Client: An arginine stands out at this site, on a target helix with acidic neighbors on either side. The target is a (2Fe-2S) ferredoxin domain-containing protein from Desulfatibacillum, and the binder is a nanobody.

Target sequence: MVFVGLKYCGGCTPRYDRVEFVNRLKEKIAKHVRLVSYDDPRAEHVLVVVGCESACAETEPFKDKTVHLASQEEDLERMAETLIMLDNGNNT

Starting nanobody: QVQLVESGGGLVQPGGRLRLSCAASGFKVVFYKTQWYRQSPGTERELVAAIELFRGTTDYGDSVKGRFTISRDNAKTTVYLEMNSLKPEDTATYYCSAEFARRTYWGRGTQVTVSS

Here is the predicted structure of the unmutated complex.
């Protein structure tokens, strides 16, 4: 089980339902990844769910973490596979 | 805003080697598709190499095949261009580009000069 931080970014009018995106992502990754607060010390990776790209310039909370960006509904499968692989790397 | 930074450029003799790096400034972000381009004064920007990090698929410009290698680190947060057997015609400004949040971002470029 790997912990990954979650952060919504760009709270202007997003082009997709970011909450539904995250809910669907949780279902796909549930056996491998737990989404936690972005500042949780157990998480070395952070998923940033981008709504409005111009509002995502702030990076200081993520300096010591590896950032994964999702910006559209079509990122779901790629993101699920990427995050699951973090746990598979730990199961060797 | 994501800012890409290239490094590793410089002056080198013909037949020499250089390794260029590309990463986001100030934080680690996972790359999914990145490309290296180059441009000499008076020419159009030319694709040098590309990597799709999910499948690991690479592509190269004809003039650099067999001499240059594109790669990435394990975390997929740094992309490299290993340049071997450098020629004077490889002299150019080298730029990396990457797609984040449905936008293409470019670095400011790093100069590579191959000269005696």
């Amino acid at each position: 089980m790997v912990f990954v931080g979650l952060k919504y970014c760009g709270g202007c009018t997003p082009r997709y339902d970011r909450v539904e995106f995250v809910n669907r992502l949780k279902e796909k990754i549930a056996k491998h990844v737990r989404l936690v607060s972005y500042d949780d010390p157990r998480a070395e990776h952070v998923l940033v769910v981008v709504g409005c790209e111009s509002a995502c310039a702030e990076t200081e909370p993520f300096k010591d973490k590896t950032v994964h960006l999702a910006s559209q509904e079509e990122d779901l499968e790629r993101m699920a596979e990427t995050l699951i692989m973090l746990d598979n790397g730990n199961n060797t | 805003q994501v800012q890409l930074v290239e490094s590793g450029g410089g002056l080198v003799q013909p037949g020499g080697r250089l390794r260029l790096s590309c990463a986001a400034s100030g934080f680690k972000v996972v790359f999914y598709k990145t490309q290296w381009y180059r441009q000499s004064p008076g020419t159009e920007r030319e694709l040098v190499a590309a990597i799709e990090l999910f499948r690991g698929t690479t592509d190269y410009g004809d003039s650099v095949k067999g001499r240059f290698t594109i790669s990435r680190d394990n975390a997929k947060t740094t992309v490299y261009l290993e340049m071997n057997s450098l020629k004077p015609e490889d002299t150019a400004t080298y730029y990396c580009s990457a797609e984040f949040a449905r936008r293409t971002y470019w670095g400011r470029g790093t100069q590579v000069t191959v000269s005696s």

Consultant: That arginine is the target's R78, with each chain numbered sequentially rather than by an antibody scheme. Every structure and binding effect here is a computational prediction, with no measurement behind it. Substitutions are always in the binder, and each variant is built on and compared with the template, the best design so far.

Client: The binder's F100, in CDR3, rests against the target's L69. What does F100->W do to binding?

Consultant: It weakens predicted binding, and the model finds no reliable placement for the nanobody. The larger indole may not fit beside L69. F100 stays.

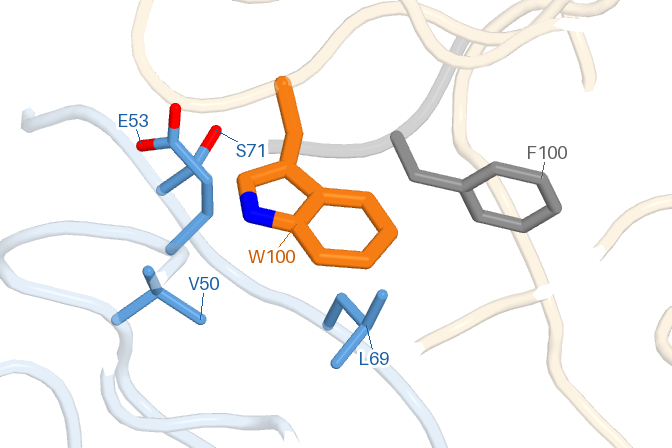
F100->W near the target's V50, E53, L69 and S71, with the old side chain gray, the new one orange and target residues blue. Here and below, any dashes link polar atoms that lie close in one sampled model; the text goes by what most predictions agree on, which may be fewer bonds.

Client: I only have budget for variants that improve binding. In CDR1, V29 contacts the target's V67 and L69. Does V29->L qualify?

Consultant: It doesn't; predicted binding drops sharply, with no dependable pose. The binder's K28 and V30 both make backbone hydrogen bonds to V67, on a target strand. Between them, compact, beta-branched valine probably suits the extended backbone better than leucine.

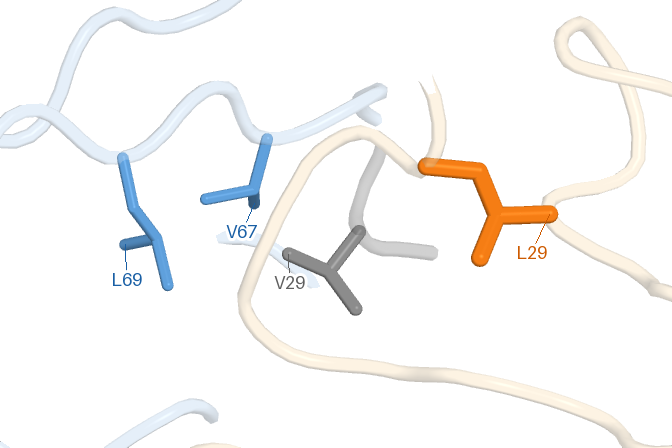
V29->L laid onto the earlier pose, beside the target's V67 and L69.

Client: Besides that backbone bond from K28, the binder's Y32 hydrogen-bonds to the target's R78. R102 in CDR3 lies against the target's R15, salt-bridges to E53 and makes a backbone hydrogen bond to S71. Is a variant with K28->T, Y32->Q and R102->T a stronger binder?

Consultant: No, it is predicted to be far weaker, and its placement is uncertain. Shortening R102 should sacrifice the salt bridge, but three simultaneous substitutions leave the cause open.

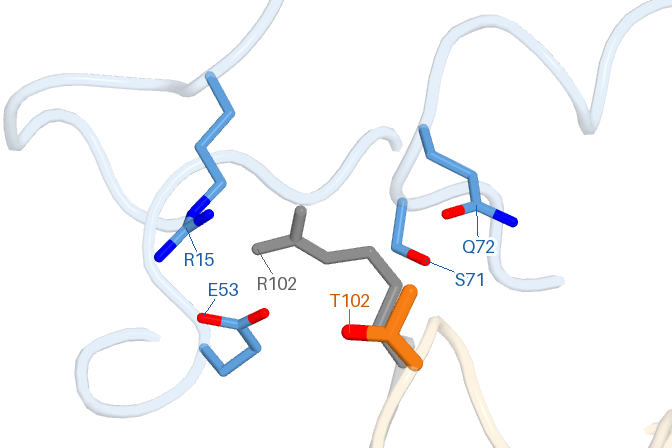
R102->T laid onto the earlier pose, near the target's R15, E53, S71 and Q72.

Client: F27 in CDR1 touches the target's T59 and V67, and F54 in CDR2 touches its E81. Are F27->I and F54->L together likely to hurt the interaction?

Consultant: No, they should actually help, by the prediction, and this becomes the template. I27 keeps both contacts, while L54 reaches T82 and M85 as well as E81. Leucine may settle against the helix more easily than a flat ring, though neither substitution can take the credit alone.

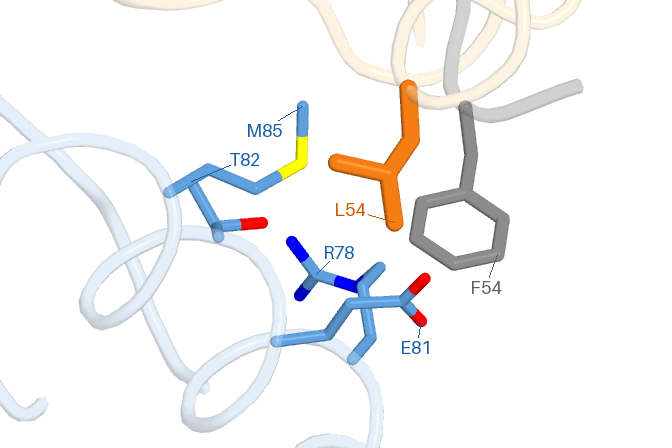
F54->L beside the target's R78, E81, T82 and M85.

Client: F100 still sits on the target's L69. Tag F100->M as better, worse or tie.

Consultant: A predicted tie. M100 holds that contact, and the binder's A101 also meets L69. A flexible hydrophobic chain apparently can stand in for the ring, but the template keeps F100.

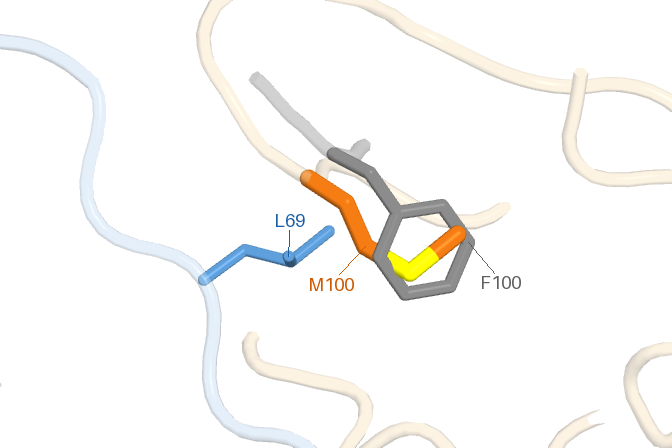
F100->M beside the target's L69.

Client: In this template, R55 of CDR2 forms a salt bridge with the target's E81. What does R55->L do?

Consultant: It weakens computed binding. L55 finds no lasting partner, and the binder's V29 loses touch with V67. Leucine has neither the reach nor the charge to pair with a glutamate, which likely explains the loss.

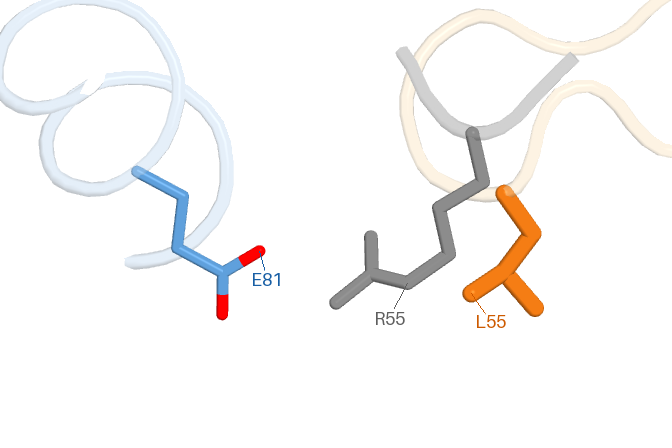
R55->L near the target's E81.

Client: Next, R55->M changes that same bridging residue, and R103->N changes a CDR3 residue lying against the target's E53. Does the pair earn a place in my budget?

Consultant: It doesn't; predicted binding goes down. N103 stays against E53 and hydrogen-bonds to its backbone, but M55 makes no stable contact, and the binder's R102 loses a hydrogen bond to the target's Q72. Losing the E81 bridge again is a plausible cause, though not isolated here.

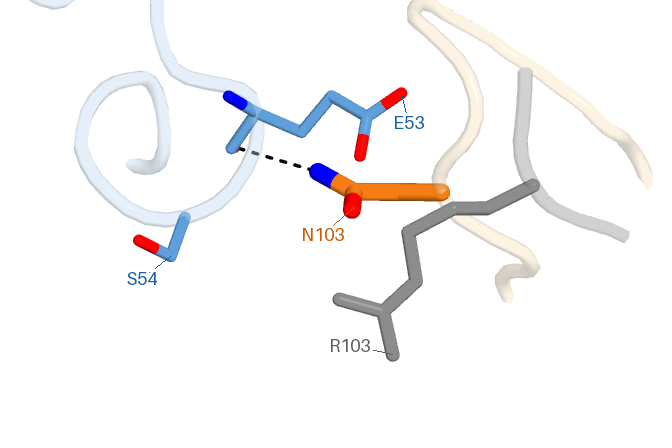
R103->N near the target's E53 and S54.

Client: The binder's I27 contacts the target's T59 and V67, while A101 only grazes V50, E53 and S71. Do I27->T and A101->I make a stronger binder?

Consultant: No, a much weaker one in the prediction, with no trustworthy pose. Threonine offers V67 less hydrophobic surface, and isoleucine may crowd the space alanine occupies. Either could be responsible.

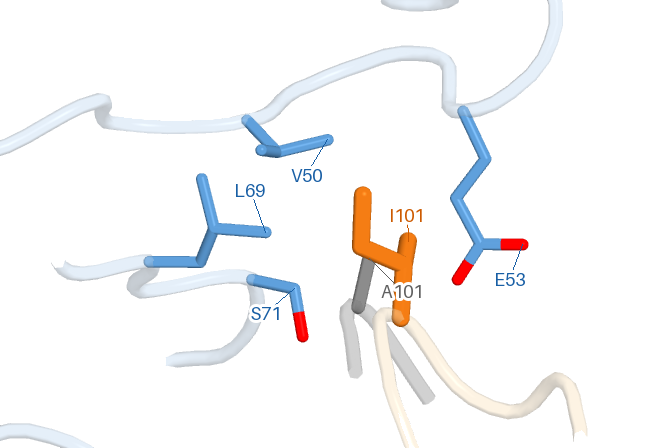
A101->I near the target's V50, E53, L69 and S71.

Client: Y32 now hydrogen-bonds to the target's H68 and leans on R78 and T82. The binder's K33 in CDR1 and L53 in CDR2 have no consistent contacts. Are Y32->I, K33->R and L53->M likely to hurt?

Consultant: No, they are predicted to help, and all three enter the template. I32 keeps only the R78 contact, while R33 and M53 still have no regular partner. The binder's A101 gains L69, and V29 loses V67. These contacts don't explain the improvement.

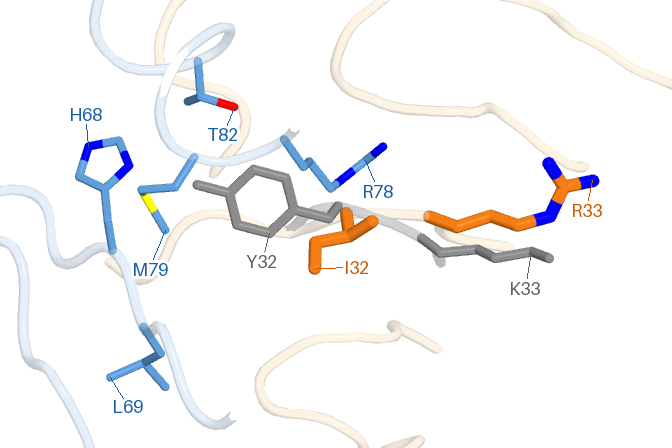
Y32->I and K33->R, with the target's H68, L69, R78, M79 and T82.

Client: On this template too, F100 rests on the target's L69. Is F100->M better, worse or a tie here?

Consultant: Again a computed tie. M100 only brushes L69, while the binder's V29 regains V67, so the two shifts may offset each other. F100 remains.

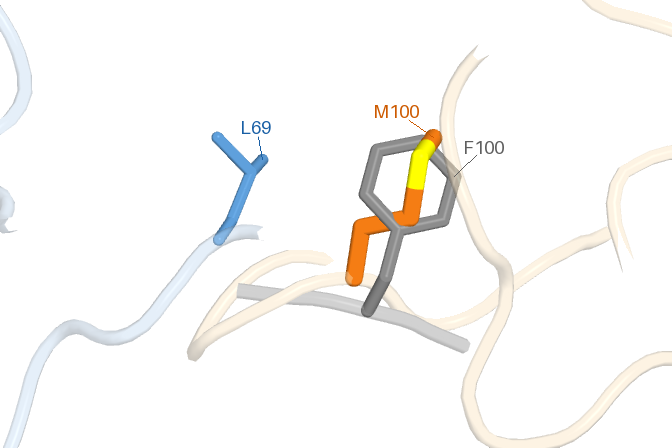
F100->M next to the target's L69.

Client: The binder's K28 touches the target's T66 and bonds to V67's backbone, and I32 touches R78. R102 lies near R15, contacts S71 and hydrogen-bonds to Q72. What do K28->Q, I32->E and R102->W do together?

Consultant: They greatly weaken predicted binding. Q28 keeps the old contacts, and E32 salt-bridges to R78, though near the like-charged D75. W102 spreads over R15, G51, C52, E53 and S71 without the Q72 bond, and the binder's A101 loses L69. The bulky ring may displace CDR3, but this variant can't single it out.

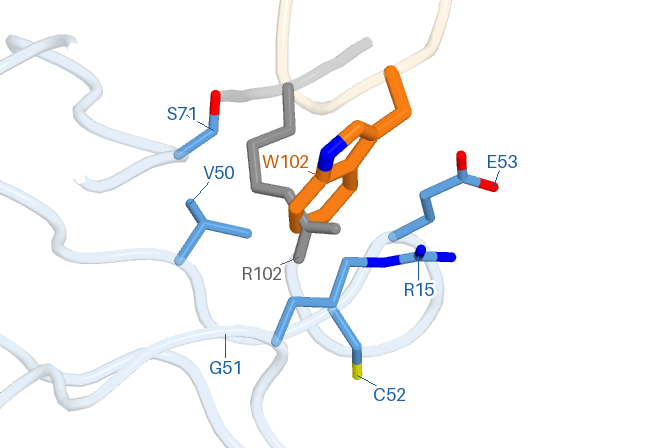
R102->W with the old binder laid onto the new pose, near the target's R15, G51, C52, E53 and S71.

Client: The binder's V30 bonds to the backbone of the target's V67 and rests on H68, and R102 holds S71 and Q72. Is V30->S with R102->G worth my budget?

Consultant: No; expected binding falls steeply. S30 keeps both contacts, while G102 has only a backbone hydrogen bond to S71. Serine may cover H68 less well, and glycine may loosen the loop as well as giving up Q72. Their shares can't be separated.

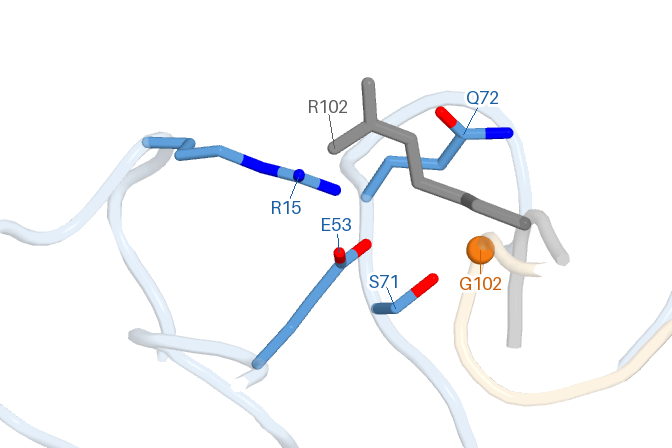
R102->G near the target's R15, E53, S71 and Q72.

Client: The binder's I27 now touches just the target's V67. Is the I27->N variant stronger than the template?

Consultant: No, it is modelled as weaker. N27 leaves V67, touches T59 and hydrogen-bonds to the backbones of F62 and K65. The binder's R103 gains contact with E53, but V29 loses L69. New polar bonds apparently don't repay the lost hydrophobic packing.

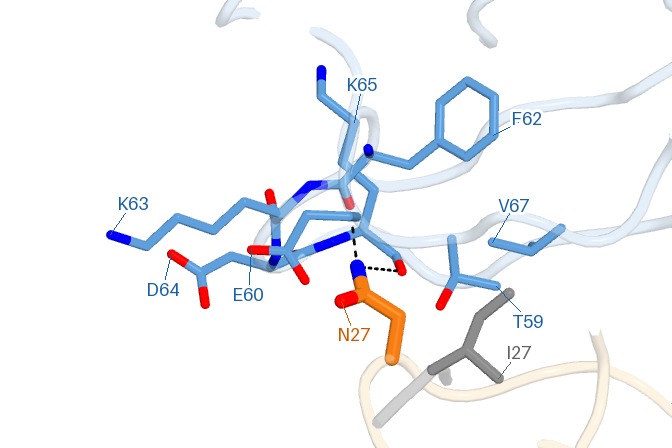
I27->N among the target's T59, F62, K65 and V67.

Client: The binder's V29 sits against the target's L69. Is V29->D likely to hurt?

Consultant: Yes, badly, according to the prediction, which yields no convincing pose. Burying a charge against leucine is probably costly. Given the leucine variant earlier, both shape and hydrophobicity seem to matter here.

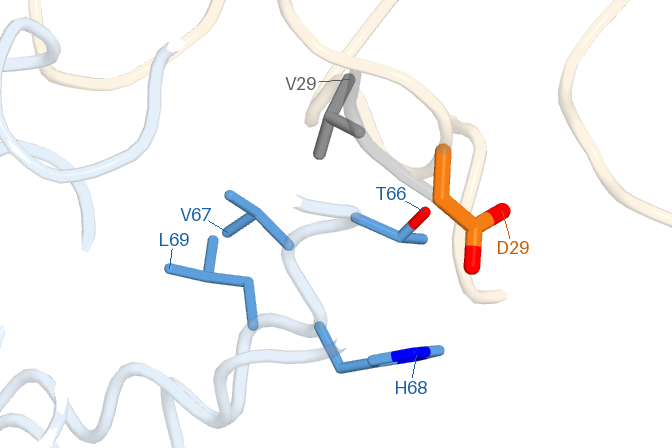
V29->D near the target's T66, V67, H68 and L69.

Client: The binder's A101 touches the target's L69, beside R102 with its S71 and Q72 contacts. How would you tag A101->F with R102->Q?

Consultant: Worse, by a wide predicted margin, and the complex has no settled arrangement. Both variants that enlarge A101 fare poorly, suggesting limited room, but each carries a second substitution.

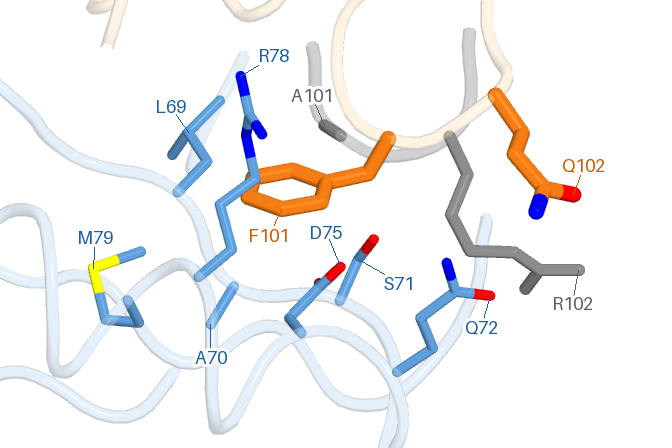
A101->F and R102->Q laid onto the earlier pose, near the target's L69, S71, Q72, D75 and R78.

Client: What about I27->F with R102->N, replacing the residues that hold the target's V67 and its S71 and Q72, respectively? What happens to binding?

Consultant: Nothing notable; predicted binding holds steady, so the template stands. F27 contacts A57, T59 and V67, although the binder's K28 loses T66. N102 hydrogen-bonds to Q72 and, through its backbone, to S71. Keeping those polar links may matter more than keeping the charge.

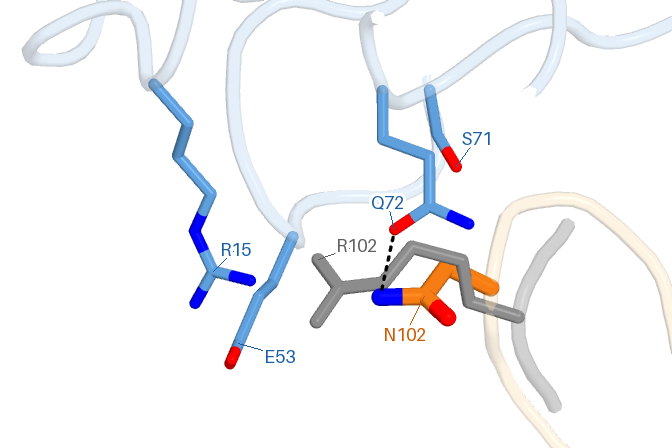
R102->N near the target's R15, E53, S71 and Q72.

Client: The binder's G26 in CDR1 has no regular contact, L54 touches the target's E81, and F100 touches L69. Do G26->A, L54->Y and F100->L qualify for my budget?

Consultant: They don't; computed binding declines. A26 remains unengaged, L100 keeps L69, and Y54 touches R78 and hydrogen-bonds to E81. The binder's V29 gains V67 and R102 gains R15, but I27 loses V67 and R55 loses its E81 bridge. Tyrosine may compete with R55 for that glutamate, though the other substitutions could contribute.

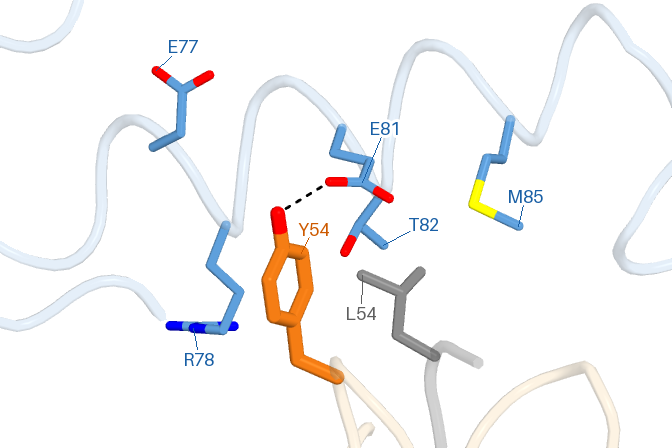
L54->Y beside the target's E77, R78, E81, T82 and M85.

Client: Does G26->D alone, at that same unengaged position, give a stronger binder?

Consultant: No, an equivalent one by prediction, so G26 stays. D26 finds no partner, and the binder's R102 slips off the target's S71. The added charge is probably too far from the target to matter.

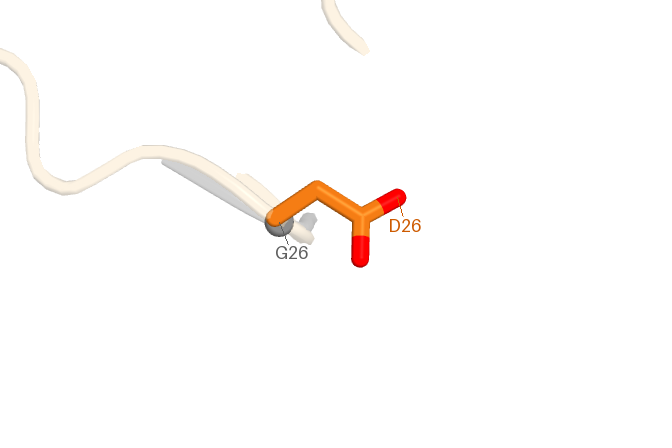
G26->D, with no target residue close enough to be drawn.

Client: The binder's I32 lies against the target's R78. Is I32->E on its own likely to hurt?

Consultant: No, it is predicted to help, and it joins the template. E32 keeps the packing and adds a salt bridge to R78, which seems to outweigh repulsion from the target's nearby D75. The binder's R103 also gains a bridge to E53. The earlier loss involving E32 therefore probably traces to K28->Q, R102->W or the combination.

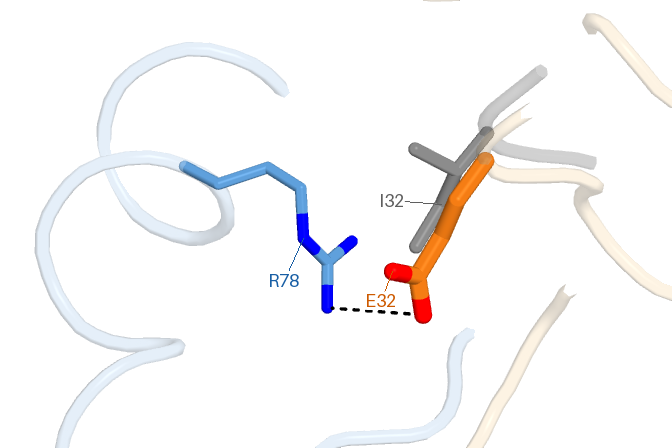
I32->E beside the target's R78.

Client: Which design comes out best overall?

Consultant: That last one, which carries F27->I, Y32->E, K33->R, L53->M and F54->L relative to the start. It is predicted to bind far better, with a confidently modelled interface.

Final sequence: QVQLVESGGGLVQPGGRLRLSCAASGIKVVFERTQWYRQSPGTERELVAAIEMLRGTTDYGDSVKGRFTISRDNAKTTVYLEMNSLKPEDTATYYCSAEFARRTYWGRGTQVTVSS

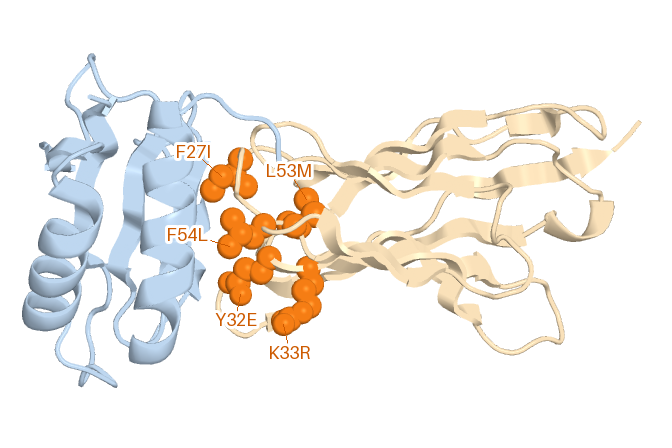
The whole final complex, with the target pale blue, the binder pale orange and side chains that differ from the start as orange spheres.

Client: So what does this target want from a binder?

Consultant: The predictions favor a CDR1 that pairs with the target's strand, with binder positions 28 and 30 making backbone hydrogen bonds to V67. Around them they favor a hydrophobic side chain at 27 against V67 and valine at 29 against L69. CDR3 covers L69 too, with phenylalanine or methionine at 100 and, less certainly, a small residue at 101.

On the helix, they favor complementary charges: the binder's E32 for the target's R78, and R55 for E81, with L54 packed alongside. Binder position 102 seems to suit arginine or asparagine near the target's Q72, while R103 pairs with E53.

They disfavor asparagine at 27, leucine or aspartate at 29, tryptophan at 100 and losing the positive charge at 55. Bulk at 101 and tryptophan or glycine at 102 also look risky, though those appear only alongside other substitutions.